# An Acidic Helix End and a Greasy Strand: A Minibinder Walk-Through

Let me start with one aspartate. It sits near the end of a helix on our target, beside a strand that offers a greasy methionine, so any binder landing here must deal with negative charge and oily surface at once. The target is phosphoribosylpyrophosphate synthetase from Flavobacteriales, possibly just one domain of it.

Target sequence: MNTEEPINEPINYDTVTEAMEDLRKKGYDAQFTYEEEAGCLICKSPIMQLSPEHFRIDHVYRFEGITDPGDSMILYAVSSTDNKTKGTVLNAYGVDSDPRVSKLMAQLKPRH

The binder is a 63-residue helical minibinder.

Starting design: SLEKILRIARIFSKRFEKFVKKKIKEGGGISEEEIIKALSNFQNFDDNTFIIILKILKRRLKQ

Structure prediction before any mutation:
């Protein structure tokens, strides 16, 4: 039986849903949505807030359209500093981007 | 326009891309309701993913 720790293998996904499925298998099963009333990113199952001080960005995946950069999406894999919660944040690029999501994600630091 | 929707489908989901390609071959348009039903049938999306992709697709549908 092969037991190997991946060291720094970037994984390229063709589509957003492929990335999300693989991330769920790796424990990233919370999904955070910007909630306008709360002014923050919230997961609904279980109910929790993505607090920038207590979460780090583990991975960033960019999905770019071939002929129109406005068709691009970005997917963040995040985890809490206490290692109890792992999840994802999806946002668009360009005209469909939610700048409130981008601003919140900019407050998070890379995991190290 | 279906061609604009196809561009998004290519980076979002292979199953959705196949669905959109089929609609293009059939020569008809696609309604918002058909998009919602197709996406719901392909995966158990959470509310977050569904809201984001629908927002993008609705914008492209009007174009």
């Amino acid at each position: 039986m092969n037991t190997e720790e991946p060291i720094n293998e970037p994984i390229n996904y063709d589509t957003v849903t492929e990335a999300m499925e693989d991330l769920r298998k790796k424990g990233y099963d919370a999904q955070f949505t910007y909630e306008e009333e709360a002014g923050c990113l919230i997961c609904k199952s279980p109910i929790m807030q993505l607090s920038p001080e207590h979460f780090r960005i583990d991975h960033v995946y960019r999905f770019e359209g071939i002929t129109d950069p406005g068709d691009s999406m970005i997917l963040y894999a995040v985890s809490s500093t206490d290692n109890k919660t792992k999840g994802t944040v999806l946002n668009a690029y360009g005209v469909d981007s939610d700048p409130r999501v981008s601003k919140l994600m900019a407050q998070l630091k890379p995991r190290h | 326009s279906l061609e604009k929707i196809l561009r998004i489908a290519r980076i979002f989901s292979k199953r959705f891309e196949k669905f959109v390609k089929k609609k293009i071959k059939e020569g008809g348009g696609i309604s918002e309701e058909e998009i919602i039903k197709a996406l719901s049938n392909f995966q158990n999306f959470d509310d977050n993913t569904f809201i984001i992709i629908l927002k993008i697709l609705k914008r492209r549908l009007k174009q």

Everything I describe, poses and outcomes alike, is computed; nobody has measured any of it.

That aspartate is the target's D71. In the starting model, the binder's I8 rests against it and the binder's R60 forms salt bridges with it and with the target's D96. Nearby, the binder's K14 pairs with the target's D14 and E18. Between these charges lies the greasy part: the binder's I11, F12 and I56 all meet the target's M73, and I52 covers the target's L90.

Each design changes the incumbent, meaning the best design so far. Pause after each mutation and make your guess.

## 1. K14S

K14 opens the binder's second helix. Its long, positive side chain lies against the target's D14 and E18 and forms salt bridges with both. The mutation puts a short, neutral serine there.

The design underperforms the incumbent in silico, so K14 stays. The model finds no pose it can trust, which leaves no new contacts to read. A likely reason is the missing positive charge opposite two acids.

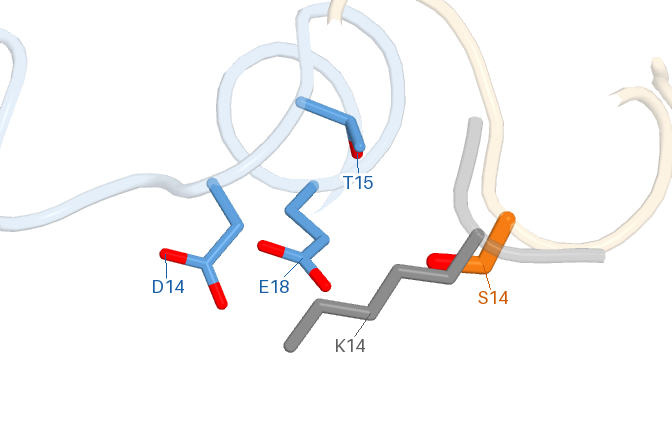
K14S in close-up, with the old side chain in gray, the new one in orange and the target's D14, T15 and E18 in blue. In every panel, a dashed line is a polar contact in that particular model; some don't hold up in repeat predictions, and the text doesn't count them.

## 2. Q43V

Q43 sits in the loop leading to the binder's last interface helix, where it touches the target's T17. Valine is smaller and has no polar group.

The modelled interaction gets weaker, and Q43 is kept. Again the prediction is too uncertain to show where valine goes. Perhaps a greasy side chain is a poorer neighbor for the polar threonine.

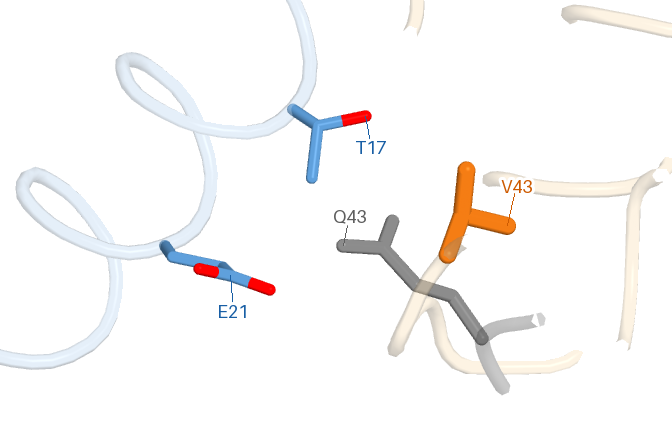
Q43V in close-up, with the target's T17 and E21.

## 3. D46L

D46 lies a little further along the same loop, against the target's Q31. The mutation trades a negative side chain for a greasy one, leucine.

This design scores below the incumbent, and D46 remains. No dependable pose comes out. The plainest inference is a mismatch in polarity: leucine has nothing to offer glutamine's polar end.

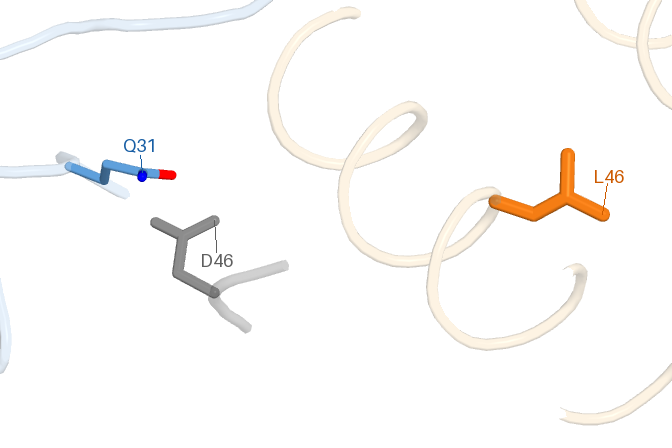
D46L laid onto the earlier design's pose, with the target's Q31.

## 4. I8R

Now to D71 itself. The binder's I8, on its first helix, packs against that aspartate. The mutation is to arginine, which is long and positively charged.

The mutation is expected to reduce affinity, and by a large margin, so I8 stays. The model cannot place the binder with confidence. Opposite charges attract, but that evidently isn't enough here; arginine's size and charge may simply not suit a spot that held a compact, greasy side chain.

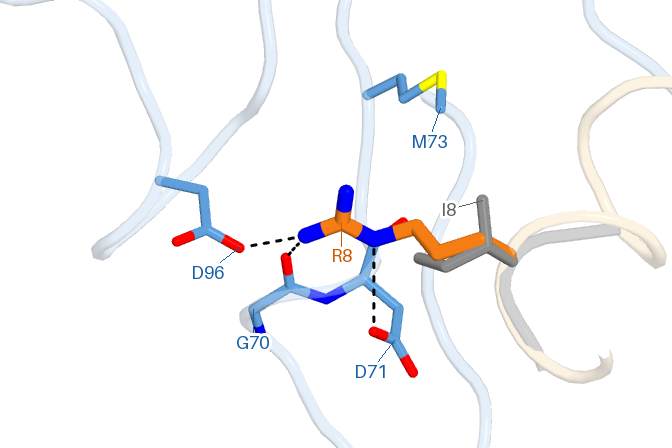
I8R in close-up, with the target's G70, D71, M73 and D96.

## 5. R10D

R10 is also on the first helix, but at the fringe, making only slight contact with the target's D14 and T15. Aspartate shortens the side chain and reverses its charge.

The design falls far below the incumbent in silico, and R10 is retained. There is no reliable pose to inspect. The old contact was too slight to explain so large a drop by itself, though adding negative charge to a binder facing an acidic site plausibly hurts.

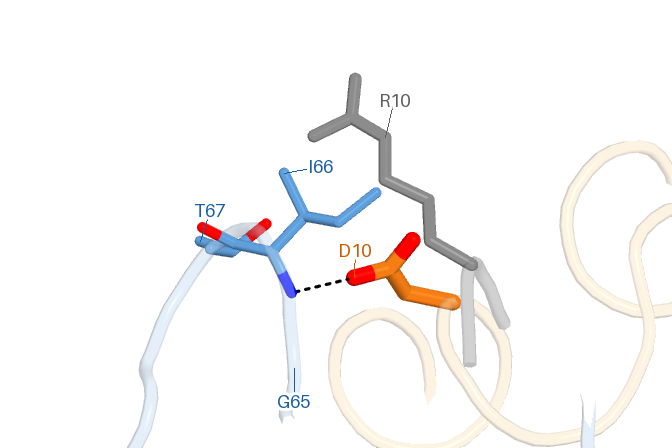
R10D in close-up, with the target's G65, I66 and T67.

## 6. K14Q

Back to K14 and its salt bridges to the target's D14 and E18. This time the replacement is glutamine, which is fairly long and polar but neutral.

The predicted interaction becomes much weaker, and K14 survives again. The binding pose is once more unresolved. As with serine, the positive charge is gone, and glutamine's polarity doesn't appear to make up for it.

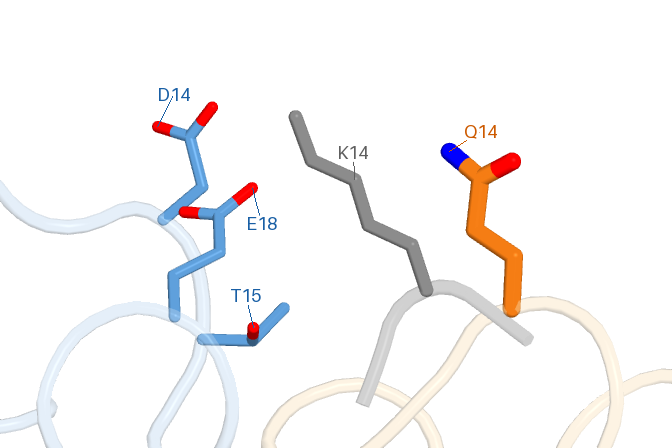
K14Q in close-up, with the target's D14, T15 and E18.

## 7. F12P

F12 is near the end of the binder's first helix. Its ring packs on the target's V16, T17 and M73, while its backbone hydrogen-bonds with V16 and T17. The mutation is to proline.

In silico this design underperforms badly, and F12 is kept. No trustworthy arrangement emerges. Proline removes the aromatic ring and is a poor fit for most helices, so either effect could be to blame.

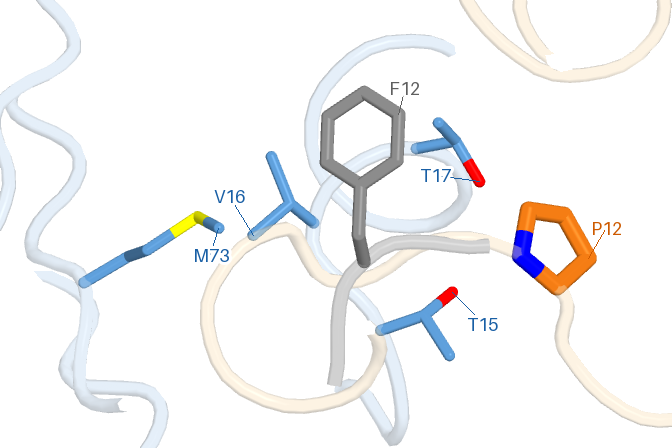
F12P laid onto the earlier design's pose, with the target's T15, V16, T17 and M73.

## 8. S13P

Next door, S13 sits in the short loop between the binder's first two helices and touches the target's T17. It too is changed to proline.

The design scores far below the incumbent, so S13 stays. The model gives no clear picture of the new contacts. Proline's rigid ring may not suit this tight turn between helices.

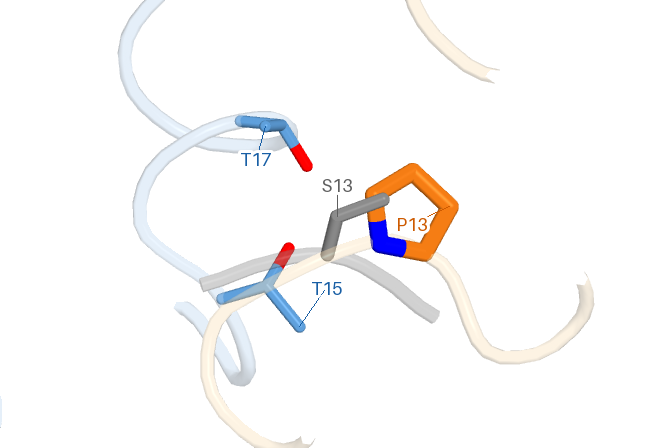
S13P in close-up, with the target's T15 and T17.

## 9. I8V

We return to the binder's I8, packed on the target's D71. Valine keeps the greasy, branched character but is one carbon smaller.

The mutation is expected to enhance affinity, and strongly. The design becomes the new incumbent, and V8 is carried forward. V8 still packs on D71, and the binder's R7 now also packs on the target's T67. A slightly smaller side chain may fit better here, but these modest contact changes don't really account for the size of the gain.

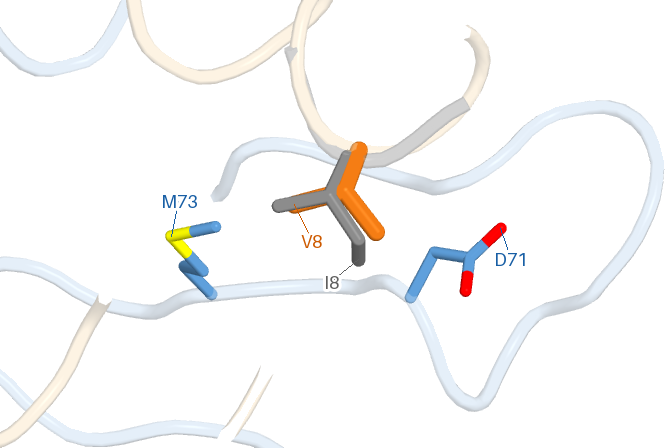
I8V in close-up, with the target's D71 and M73.

## 10. Q43K

With V8 in place, the loop residue Q43 again touches the target's T17. Lysine makes this position longer and positively charged.

The modelled interaction holds about level, so the incumbent is unchanged and Q43 stays. K43 has no steady contact with the target, while the binder's T49 picks up packing on the target's L90. The modest role of Q43 probably explains why a polar replacement costs so little.

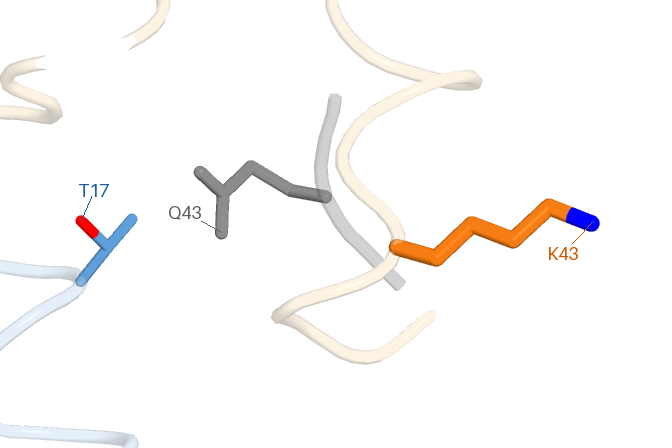
Q43K in close-up, with the target's T17.

## 11. F12M

F12 still packs on the target's V16, T17 and M73 and makes its backbone hydrogen bonds to V16 and T17. Methionine is also greasy, but flexible and without a ring.

The design scores far below the incumbent, and F12 remains. M12 keeps V16 and M73 but loses its packing on T17 and its backbone bond with V16. Elsewhere, the binder's F45 gains M20, and D46 and N48 gain hydrogen bonds to Q31 and E35, while T49 lets go of M20 and I52 of L90. Greasiness alone seems insufficient; the aromatic ring appears to matter.

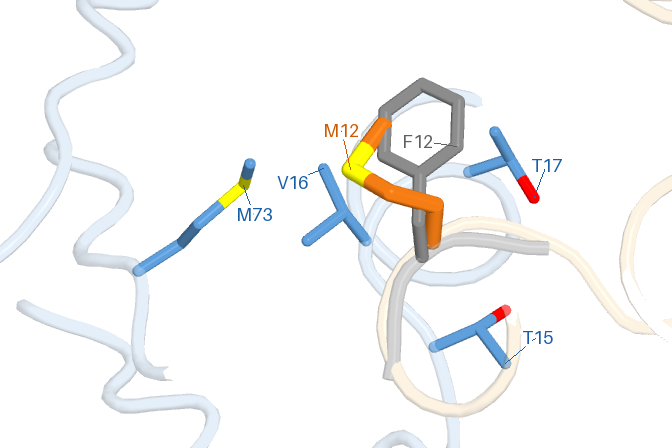
F12M in close-up, with the target's T15, V16, T17 and M73.

## 12. V8H

The incumbent's V8 packs on the target's D71. Histidine is larger, polar and ring-shaped.

The predicted interaction weakens sharply, and V8 holds its place. The binding mode can't be made out with confidence. Like arginine before it, histidine brings bulk and polarity to a position that held a compact, greasy residue, which is the likely problem.

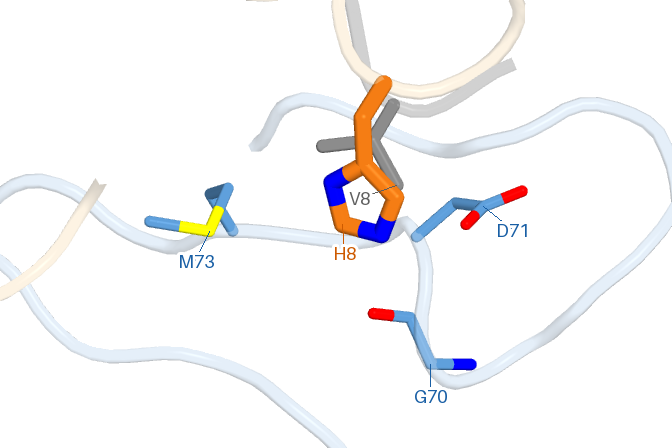
V8H in close-up, with the target's G70, D71 and M73.

## 13. S13T

S13, in the turn between helices, touches the target's T17. Threonine keeps the hydroxyl and adds one methyl group.

The design underperforms in silico, though not drastically, and S13 is kept. T13 still packs on T17, but three neighbors lose contacts: the binder's R7 with T67, I11 with D71, and K14 with E18. The extra bulk may be enough to unsettle the surroundings.

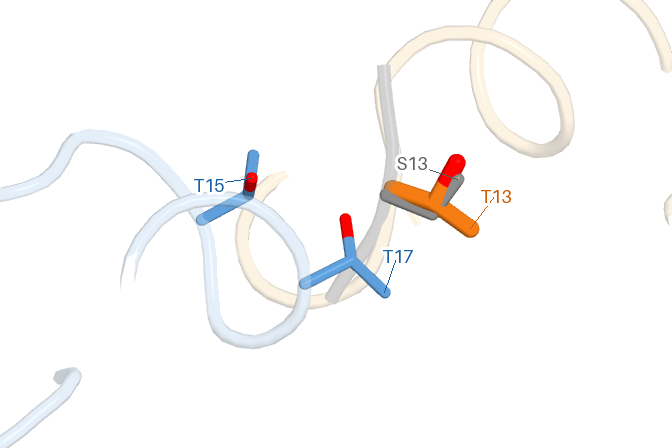
S13T in close-up, with the target's T15 and T17.

## 14. D46S

D46 packs on the target's Q31 from its loop. Serine is smaller and neutral, yet still polar.

The two designs come out roughly even, so D46 stays. S46 makes no lasting contact with the target; the binder's T49 gains L90, and R59 gives up V95. Perhaps this position tolerates a small polar residue because its contact was minor to begin with.

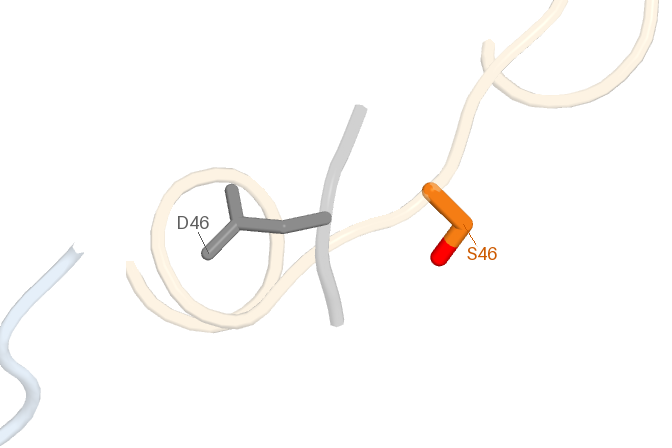
D46S in close-up, with the old binder laid onto the new pose and no target residue near enough to be drawn.

## 15. S13L

Once more to S13 and its contact with the target's T17. Leucine is much larger and entirely greasy.

The mutation is expected to reduce affinity severely, and S13 persists. The model commits to no convincing pose. A big, oily side chain probably doesn't suit a spot held by a small, polar one.

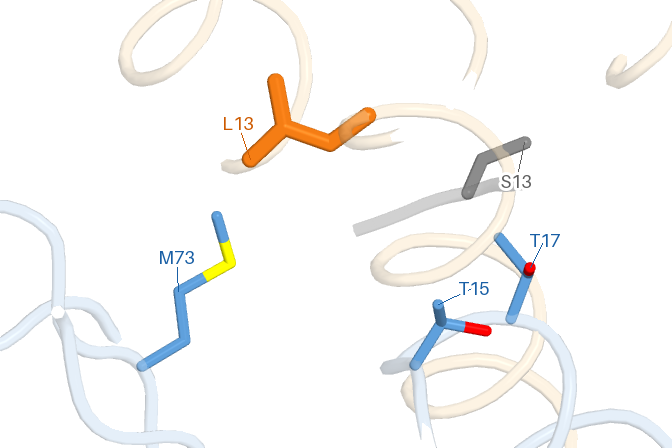
S13L laid onto the earlier design's pose, with the target's T15, T17 and M73.

## 16. F12E

F12 again, with its ring against the target's V16, T17 and M73. Glutamate replaces that ring with a negative charge.

The design scores far below the incumbent, and F12 stands. No interface can be read with confidence. A charged side chain is a poor partner for greasy V16 and M73, and it adds negative charge near an acidic site.

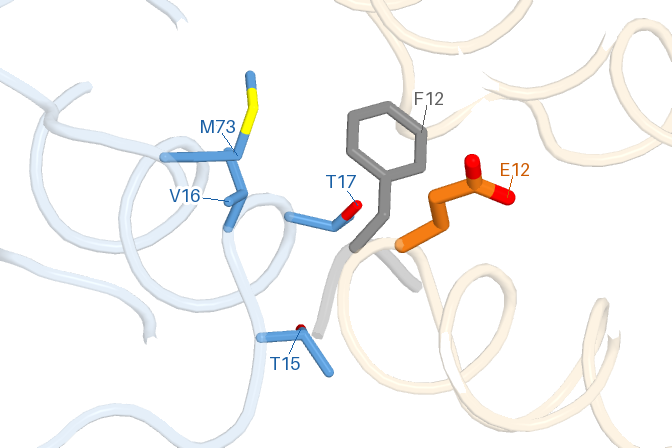
F12E in close-up, with the target's T15, V16, T17 and M73.

## 17. I11L

I11, on the binder's first helix, packs on the target's F63, D71, S72 and M73, with a backbone hydrogen bond to V16. Leucine has the same number of atoms, branched differently.

This design far outperforms the incumbent in silico. It takes over, carrying both V8 and L11. L11 keeps F63, D71, M73 and the V16 bond, trading S72 for E64. At a distance, the binder's D46 and D47 gain hydrogen bonds to the backbone of F32, while K14 loses its packing on D14 and N48 its packing on T33. Leucine's shape may suit this greasy patch better, though how it would bring about the distant changes is unclear.

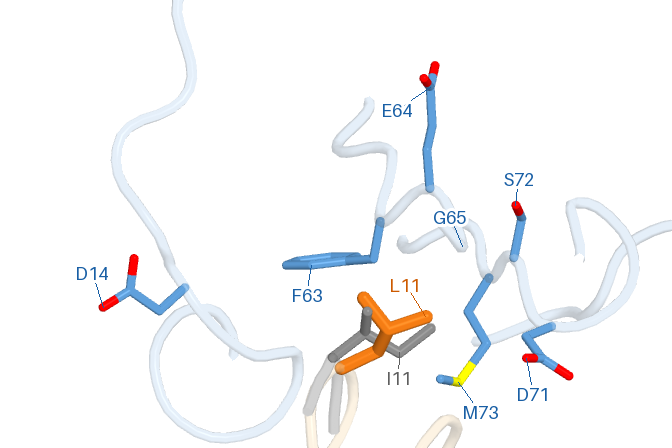
I11L in close-up, with the target's D14, F63, E64, G65, D71, S72 and M73.

## 18. S13D

The last mutation takes S13, still touching the target's T17, to aspartate, which is small, polar and negative.

The modelled interaction is essentially unchanged, so S13 stays in the incumbent. D13 keeps its packing on T17 and adds a hydrogen bond to it. That extra bond brings no visible benefit, possibly because the added negative charge offsets it.

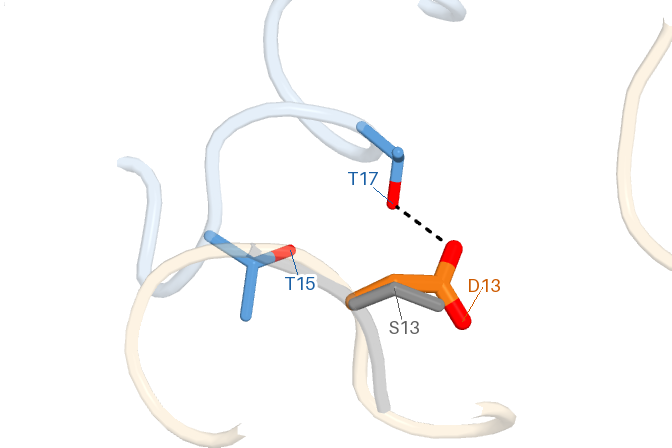
S13D in close-up, with the target's T15 and T17.

## The best design and what this target wants

The overall best is the design from I11L, which differs from the start by I8V and I11L and is predicted to be far better.

Final design: SLEKILRVARLFSKRFEKFVKKKIKEGGGISEEEIIKALSNFQNFDDNTFIIILKILKRRLKQ

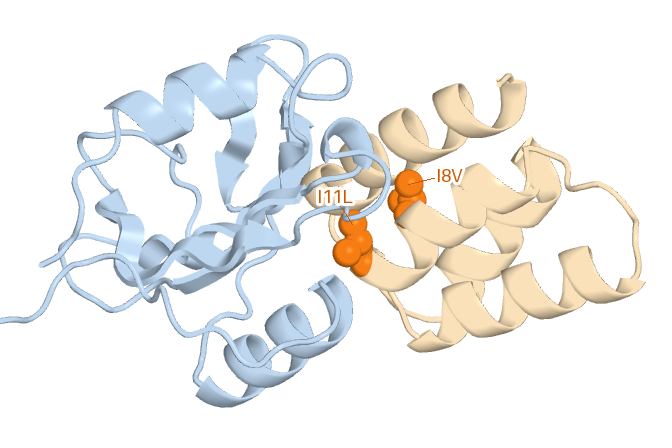
The whole final complex, with the target in pale blue, the binder in pale orange and the side chains that differ from the start as orange spheres.

The predictions favor a binder that answers the site's two characters separately. For the greasy strand and its surroundings, they favor a compact aliphatic residue at position 8, where valine beats isoleucine and both arginine and histidine fail badly. Position 11 prefers leucine to isoleucine, though that is the only swap tried there. Position 12 wants phenylalanine: methionine, glutamate and proline all cost a great deal. In the final model, I52 and I56 extend this greasy contact to the target's L90 and M73, but neither was varied.

For the acids, keep positive charge where the binder meets them. K14 faces the target's D14 and E18, and both neutral replacements hurt. Reversing the charge at R10 hurts badly too, even though its own contact is slight. In the final model, R7, R59 and R60 also form salt bridges with target aspartates, D71 and D96 among them; these look worth keeping, though they were never tested.

The loops ask for restraint. Position 13 does best with serine or aspartate; threonine is worse, and leucine and proline much worse. Positions 43 and 46 accept a polar substitute, lysine and serine respectively, but not the greasy valine or leucine tried there.

So avoid charge or polar bulk at position 8, anything without the aromatic ring at position 12, and greasy residues in the loops. Remember, too, that the two helpful mutations are both subtle changes between similar greasy side chains, and that the contacts only partly explain why they help. These are predictions to test at the bench.